Interviewer: A tyrosine at the end of a helix stands out in this site on a GTA-gp10 family protein from Rhodobacterales.

The target's sequence is: MGIAITAKRGGLVEELAGAPRSLILRNGEIERFEDIHGGIFALWDGFYGRGMKPTARQVRDLVALGLVGGGMDDADADRLVGALGPDENLHLYKIANGLIGVAFMPDTAEGGGDEVDPDADSPDEKKTDPALGE

The starting design, a 90-residue minibinder, is: MPVELSEEEARRILRRPRIRRTLSRAALYVKFSLGKDVIEPEDLSEEDKEFIRRIAETIRWLQVRYGGLNVSESFADDLYEAILERAKRR

How do they meet?

Designer: Every structure and outcome here is a computed prediction, with nothing measured in an experiment. The binder's second and third helices gather around that tyrosine, the target's Tyr48, with Trp44, Asp45 and Arg50 nearby. They also cover the target's stretch from Met105 to Thr108. Each mutant is made from the template, meaning the best binder so far.

Interviewer: The binder's Gln63, in the third helix, rests against the target's Thr108 and hydrogen-bonds to it. How does Gln63→Leu fare against the template?

Designer: It fares better in the prediction and becomes the template. Leucine keeps the contact without the hydrogen bonds, and the binder shifts, giving up some contacts elsewhere. A nonpolar neighbor may suit the threonine's methyl group, and it costs less to withdraw from water.

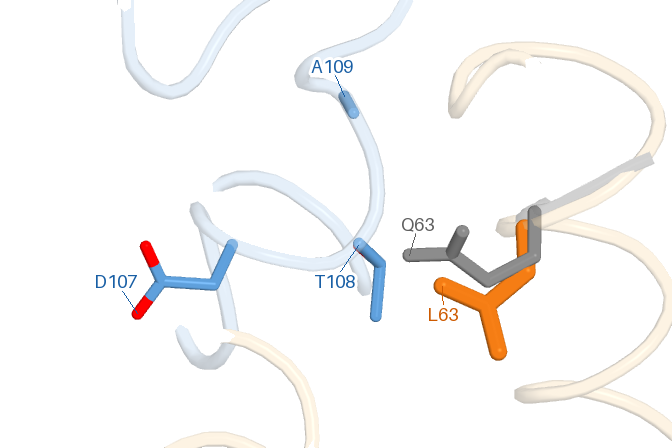
Gln63→Leu is shown with the old side chain gray, the new one orange, and target residues Asp107, Thr108 and Ala109 blue. The close-ups each come from a single predicted structure, whose polar contacts are dashed; some don't hold up in repeat predictions, and the text doesn't count them.

Interviewer: Ile59, one turn earlier, lies against the target's Met105. Might Ile59→Met be expected to bind more poorly?

Designer: Yes, poorer binding is expected. The new methionine only grazes Met105 and Thr108. Its flexible chain probably fills the space less snugly than branched isoleucine.

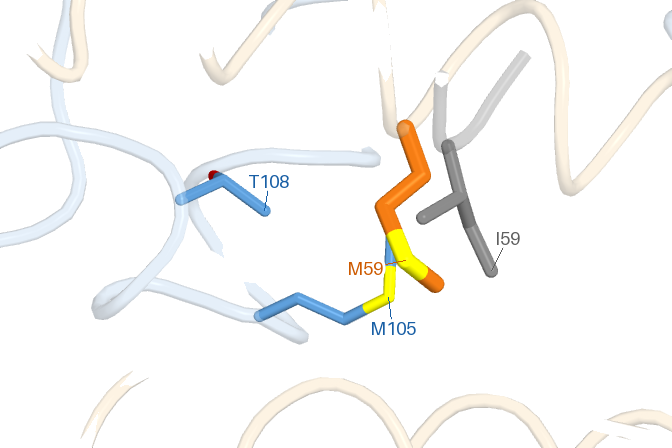
Ile59→Met is shown with the target's Met105 and Thr108.

Interviewer: Ser33, in the binder's second helix, hydrogen-bonds to the target's Asp45 and, through its backbone, to Arg50. Is Ser33→Ile predicted to give the target a stronger partner?

Designer: No, a much weaker one is predicted. Both bonds vanish, the binder moves, and its Tyr29 loses a bond to the Asp45 backbone. Isoleucine has no hydroxyl to offer and seems too bulky for this polar spot.

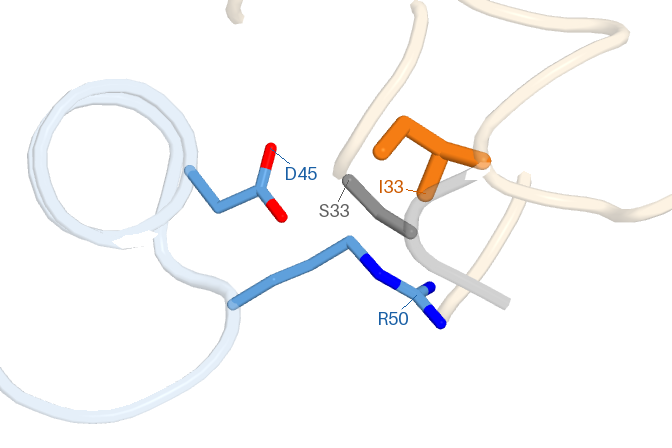
Ser33→Ile is shown with the target's Asp45 and Arg50.

Interviewer: Ala26, on the same helix, just brushes the target's Met105. Can Ala26→Glu be regarded as beneficial?

Designer: No, it is predicted to be highly detrimental. Glutamate reaches the target's Trp44 and Met105, while the binder's Arg25 loses touch with Met105. Burying a charge among nonpolar side chains likely costs more than the added contact repays.

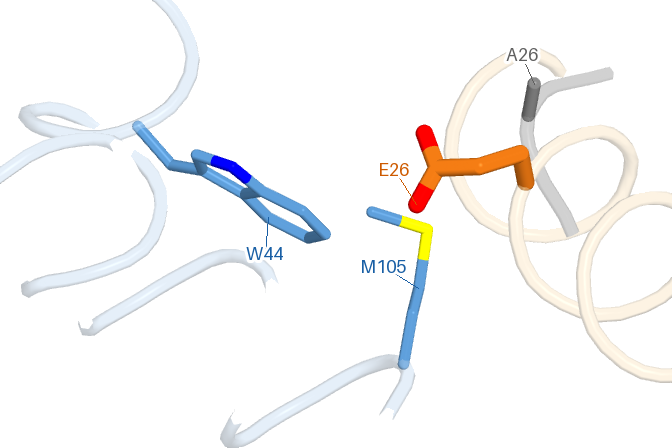
Ala26→Glu appears beside the target's Trp44 and Met105.

Interviewer: The binder's Tyr29 sits against the target's Trp44 and Tyr48 and hydrogen-bonds to Asp45's side chain and backbone. Would Tyr29→Phe be expected to bind less well?

Designer: Yes, weaker binding is predicted. The ring keeps its aromatic neighbors, but the bonds to Asp45 go with the hydroxyl. New contacts elsewhere apparently fail to compensate.

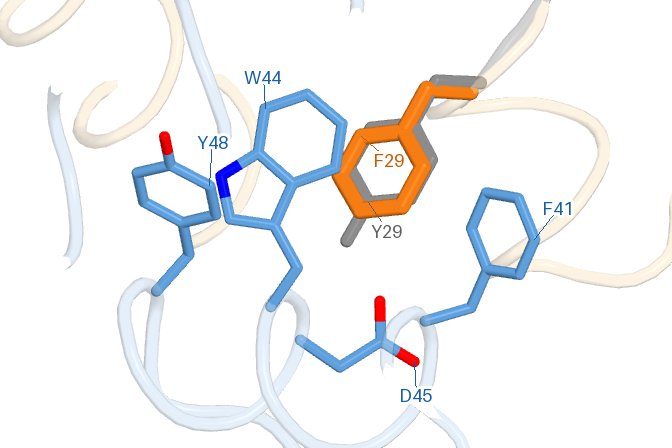
Tyr29→Phe appears among the target's Phe41, Trp44, Asp45 and Tyr48.

Interviewer: The template's Leu63 touches the target's Thr108. How does Leu63→Phe fare?

Designer: About equally in the prediction, so leucine stays. Phenylalanine meets the same threonine, suggesting that a nonpolar surface is enough and extra size adds little.

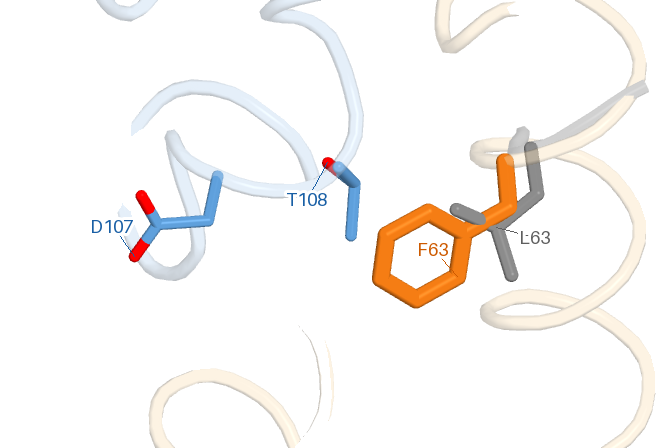
Leu63→Phe is shown with the target's Asp107 and Thr108.

Interviewer: One mutant combines Arg16→Lys, Arg21→Tyr, Leu34→Phe and Thr58→Arg. Arg16, in a binder loop, skims the target's Asp117 and Asp119, and Arg21 forms salt bridges with its Asp107 and Glu115. Leu34 grazes the target's Arg50, and Thr58 meets its Tyr48. Might this mutant be expected to bind more poorly?

Designer: Yes, far poorer binding is expected. Lys16 remains peripheral, Phe34 settles against Arg50, and Arg58 adds contact with the target's Asn97 as the binder shifts. Tyr21 still touches Asp107 but cannot form salt bridges. Their loss is a plausible cause, though no single mutation can be blamed.

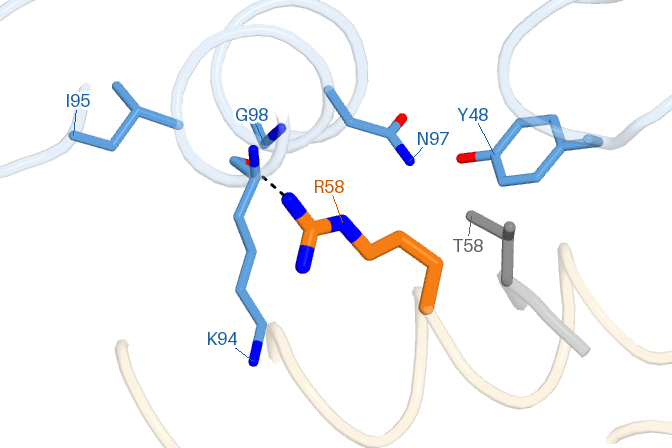
Thr58→Arg is shown with target residues including Tyr48, Lys94 and Asn97.

Interviewer: Arg18, early in the binder's second helix, lies along the target's Asp107 and bonds to its backbone. Is Arg18→Glu expected to make a stronger partner?

Designer: No, a far weaker one is predicted. The binder shifts, and glutamate hardly reaches the target's Asp107, Glu110 and adjoining glycines. This acidic stretch probably repels another negative charge.

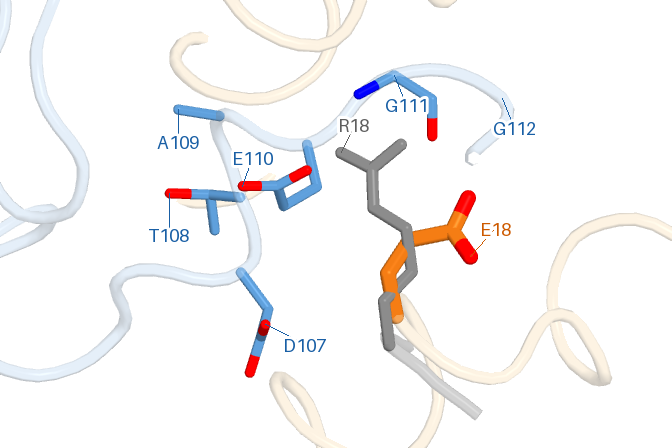
Arg18→Glu appears beside the target's residues Asp107 through Gly112.

Interviewer: Back at the binder's Ile59, against the target's Met105, is Ile59→Leu beneficial?

Designer: No, the prediction makes it severely detrimental. Leucine still meets Met105, although the binder's Thr22 no longer does. The altered branching may disturb the local fit, but the contacts don't explain so large a drop.

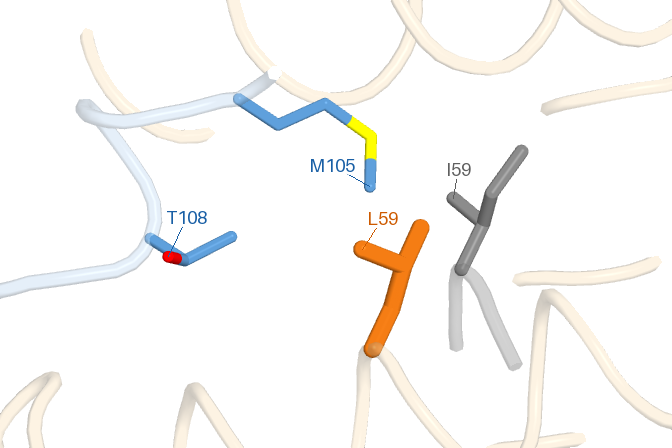
Ile59→Leu is shown with the target's Met105 and Thr108.

Interviewer: Ser33→Lys replaces the serine that bonds to the target's Asp45 and Arg50. Would this mutant be expected to bind less well?

Designer: Yes, much weaker binding is predicted. Lysine forms a salt bridge with Asp45, yet both serine bonds disappear. The binder's Tyr29 also loses its bond to the Asp45 backbone, and its Phe32 leaves the target's Phe41. Fit seems to matter more here than complementary charge.

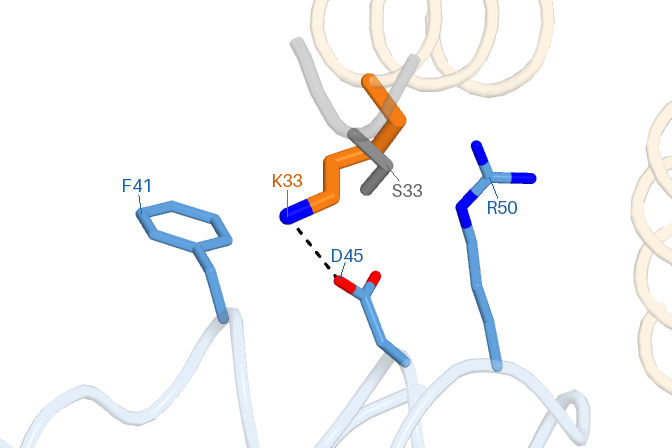
Ser33→Lys appears among the target's Phe41, Asp45 and Arg50.

Interviewer: Take Arg25→Tyr, Ser33→Phe, Asp48→Asn and Tyr66→His together. Besides that serine, the binder gives up Arg25, which lies on the target's Met105 and Pro106, and Asp48, which pairs with its Arg50. Tyr66 touches the target's Leu12 and Ala109 and bonds to its Glu14. How does this mutant fare?

Designer: Far worse, by prediction. His66 keeps the tyrosine's contacts and Phe33 reaches the target's Phe41 and Trp44, but Tyr25 makes little contact and Asn48 loses the salt bridge. The binder shifts, and its Tyr29 loses both bonds to Asp45. Disruption of that polar network may be responsible, though the four effects can't be separated.

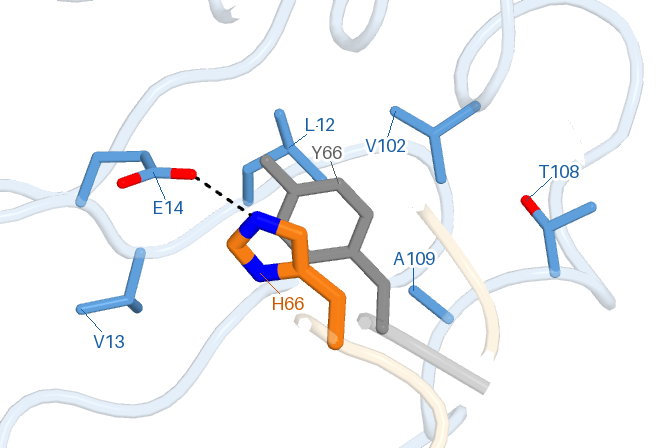
Tyr66→His is shown with target residues including Leu12, Glu14 and Ala109.

Interviewer: Tyr29→Ala removes the binder's ring beside the target's Trp44 and Tyr48, along with the hydroxyl bonded to Asp45. Might it be expected to bind more poorly?

Designer: Yes, poorer binding is expected. Alanine retains only Trp44, which the binder's Ile55 now touches too. Since phenylalanine also falls short, the hydroxyl appears to be an important part of tyrosine's contribution.

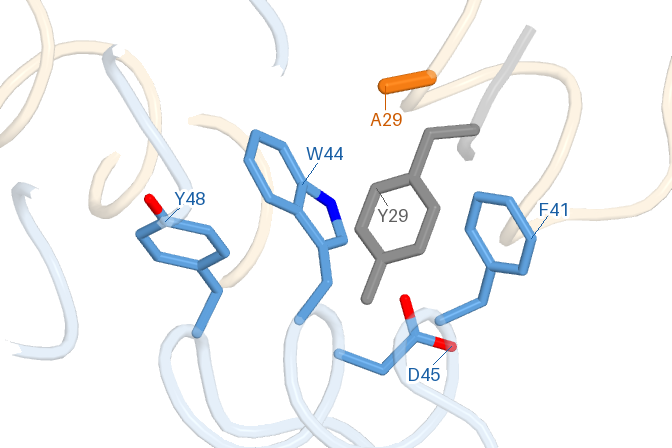
Tyr29→Ala appears among the target's Phe41, Trp44, Asp45 and Tyr48.

Interviewer: Consider Arg18→Gln, Arg25→Asn, Ile55→Glu and Leu62→Met. On the target, the first arginine touches Asp107 and the second Met105 and Pro106. The isoleucine meets Tyr48, and the leucine covers Gly98, Gly101 and Thr108. Is this expected to be a stronger partner?

Designer: No, a much weaker one is predicted. The binder can't be placed reliably, so there are no new contacts to interpret. Removing two positive charges and adding a negative one could hurt at an acidic site, but that is conjecture.

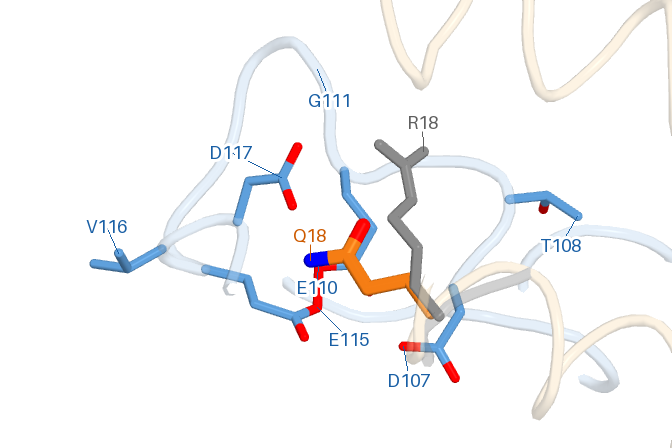
Arg18→Gln, with the mutant laid onto the template's pose, appears near target residues including Asp107, Glu110 and Glu115.

Interviewer: Another mutant joins Pro17→Val, Arg21→Gln, Thr22→Asn and Leu63→Phe. The binder's Pro17 has no consistent partner, and Arg21 has its two salt bridges. Thr22 touches the target's Met105 and, like Leu63, its Thr108. Is the combination beneficial?

Designer: No, it is predicted to be strongly detrimental. The binder shifts, Gln21 loses the salt bridges, and Asn22 bonds to the target's backbone at Met105 and Asp107. Val17 remains without a partner. Phe63 keeps its contact and is neutral alone, so suspicion falls on the others, perhaps the lost charge.

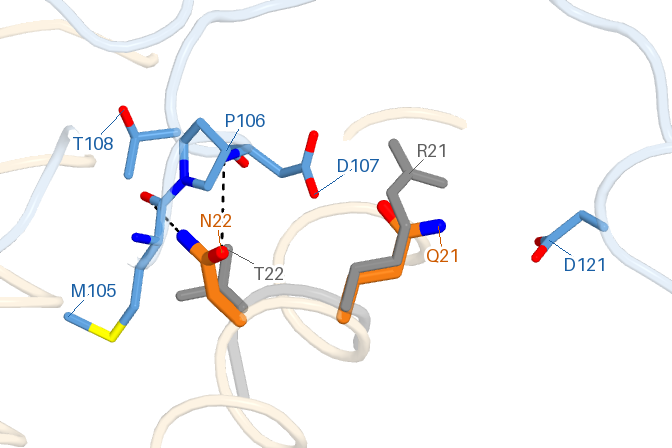
Thr22→Asn and Arg21→Gln, with the old binder laid onto the new pose, appear near the target's Met105 through Thr108.

Interviewer: Thr58, in the binder's third helix, leans on the target's Tyr48. Would Thr58→His be expected to bind less well?

Designer: No, better binding is predicted, and this mutant becomes the template, keeping Leu63. Histidine touches and hydrogen-bonds to both Tyr48 and Asn97 of the target. Its compact polar ring seems well sized to bridge them, whereas arginine in the earlier combination touches both without those bonds.

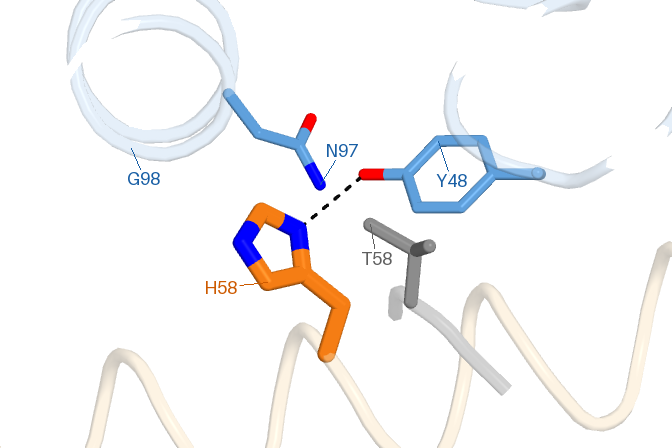
Thr58→His is shown with the target's Tyr48, Asn97 and Gly98.

Interviewer: The binder's Arg25 now bonds to the backbone of the target's Phe104 and lies across Met105 and Pro106. How does Arg25→Ile fare?

Designer: About equally in the prediction, and arginine stays. Isoleucine keeps only the Met105 contact, which suggests that covering the methionine is this position's main job.

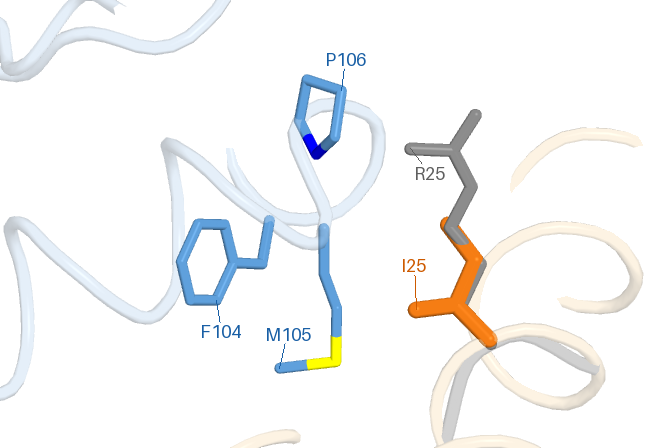
Arg25→Ile appears beside the target's Phe104, Met105 and Pro106.

Interviewer: Phe51, in the binder's third helix, spans the target's Asp45, Tyr48 and Arg50. Might Phe51→Pro be expected to bind more poorly?

Designer: Yes, poorer binding is expected. Only the Arg50 contact survives. Proline offers less surface and, lacking a backbone amide hydrogen, may also unsettle the helix.

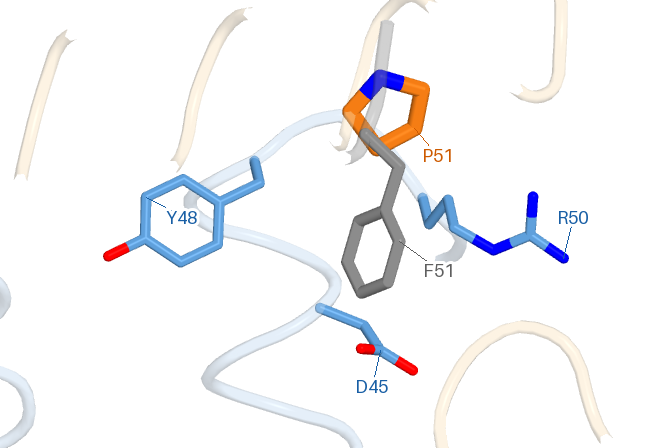
Phe51→Pro is shown with the target's Asp45, Tyr48 and Arg50.

Interviewer: Take Leu28→Arg, Phe32→Met, Arg54→Asn and Arg60→Trp together. The binder's Leu28 and Arg60 make no lasting target contact, while Phe32 touches the target's Phe41 and Arg54 its Tyr48. Is this expected to give a stronger partner?

Designer: Yes, a stronger partner is predicted, and all four mutations are kept. Asn54 still touches Tyr48 and adds a hydrogen bond to its backbone. Met32 stays on Phe41, joined by the binder's Tyr29, while Arg28 and Trp60 find no regular partner. The new bond may help, but no mutation can be credited individually.

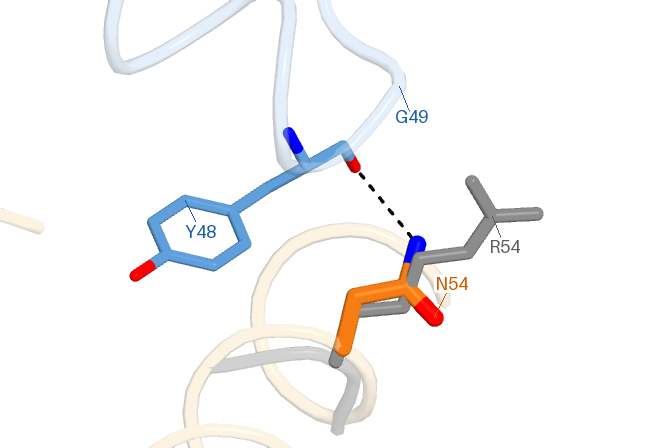
Arg54→Asn appears beside the target's Tyr48 and Gly49.

Interviewer: Which design is best overall?

Designer: That one, carrying Leu28→Arg, Phe32→Met, Arg54→Asn, Thr58→His, Arg60→Trp and Gln63→Leu. It is predicted to bind far better than the starting design, with a confidently modelled interface.

Its sequence is: MPVELSEEEARRILRRPRIRRTLSRAARYVKMSLGKDVIEPEDLSEEDKEFIRNIAEHIWWLLVRYGGLNVSESFADDLYEAILERAKRR

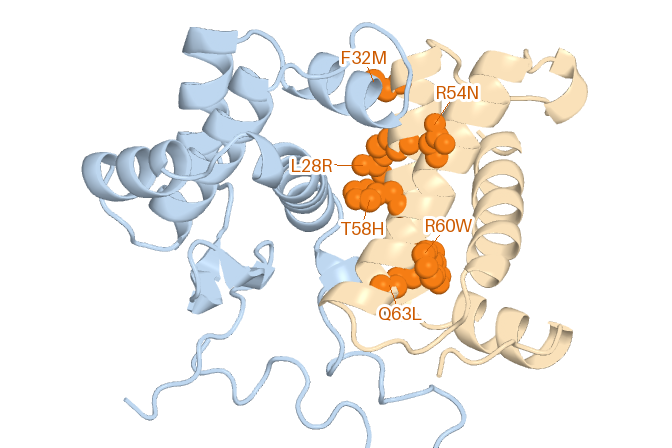
The final complex shows the target in pale blue and the binder in pale orange, with side chains that differ from the start as orange spheres.

Interviewer: What does this target want from a binder?

Designer: The predictions favor surrounding the target's Tyr48 with the binder's Tyr29, Phe51 and Ile55, plus hydrogen-bonding partners in His58 and possibly Asn54. Next to these, they favor the hydroxyls of the binder's Tyr29 and small Ser33 facing the target's Asp45.

Over the target's Met105 and Thr108, they favor well-fitted nonpolar side chains: isoleucine specifically at binder position 59, leucine or phenylalanine at 63, and alanine over glutamate at 26. Position 25 accepts arginine or isoleucine. Toward the acidic stretch beginning at the target's Asp107, they favor arginine at binder position 18 and probably 21.

They disfavor negative charge at binder positions 18 and 26, bulk at 33, proline at 51, and even conservative substitutions at 29 and 59.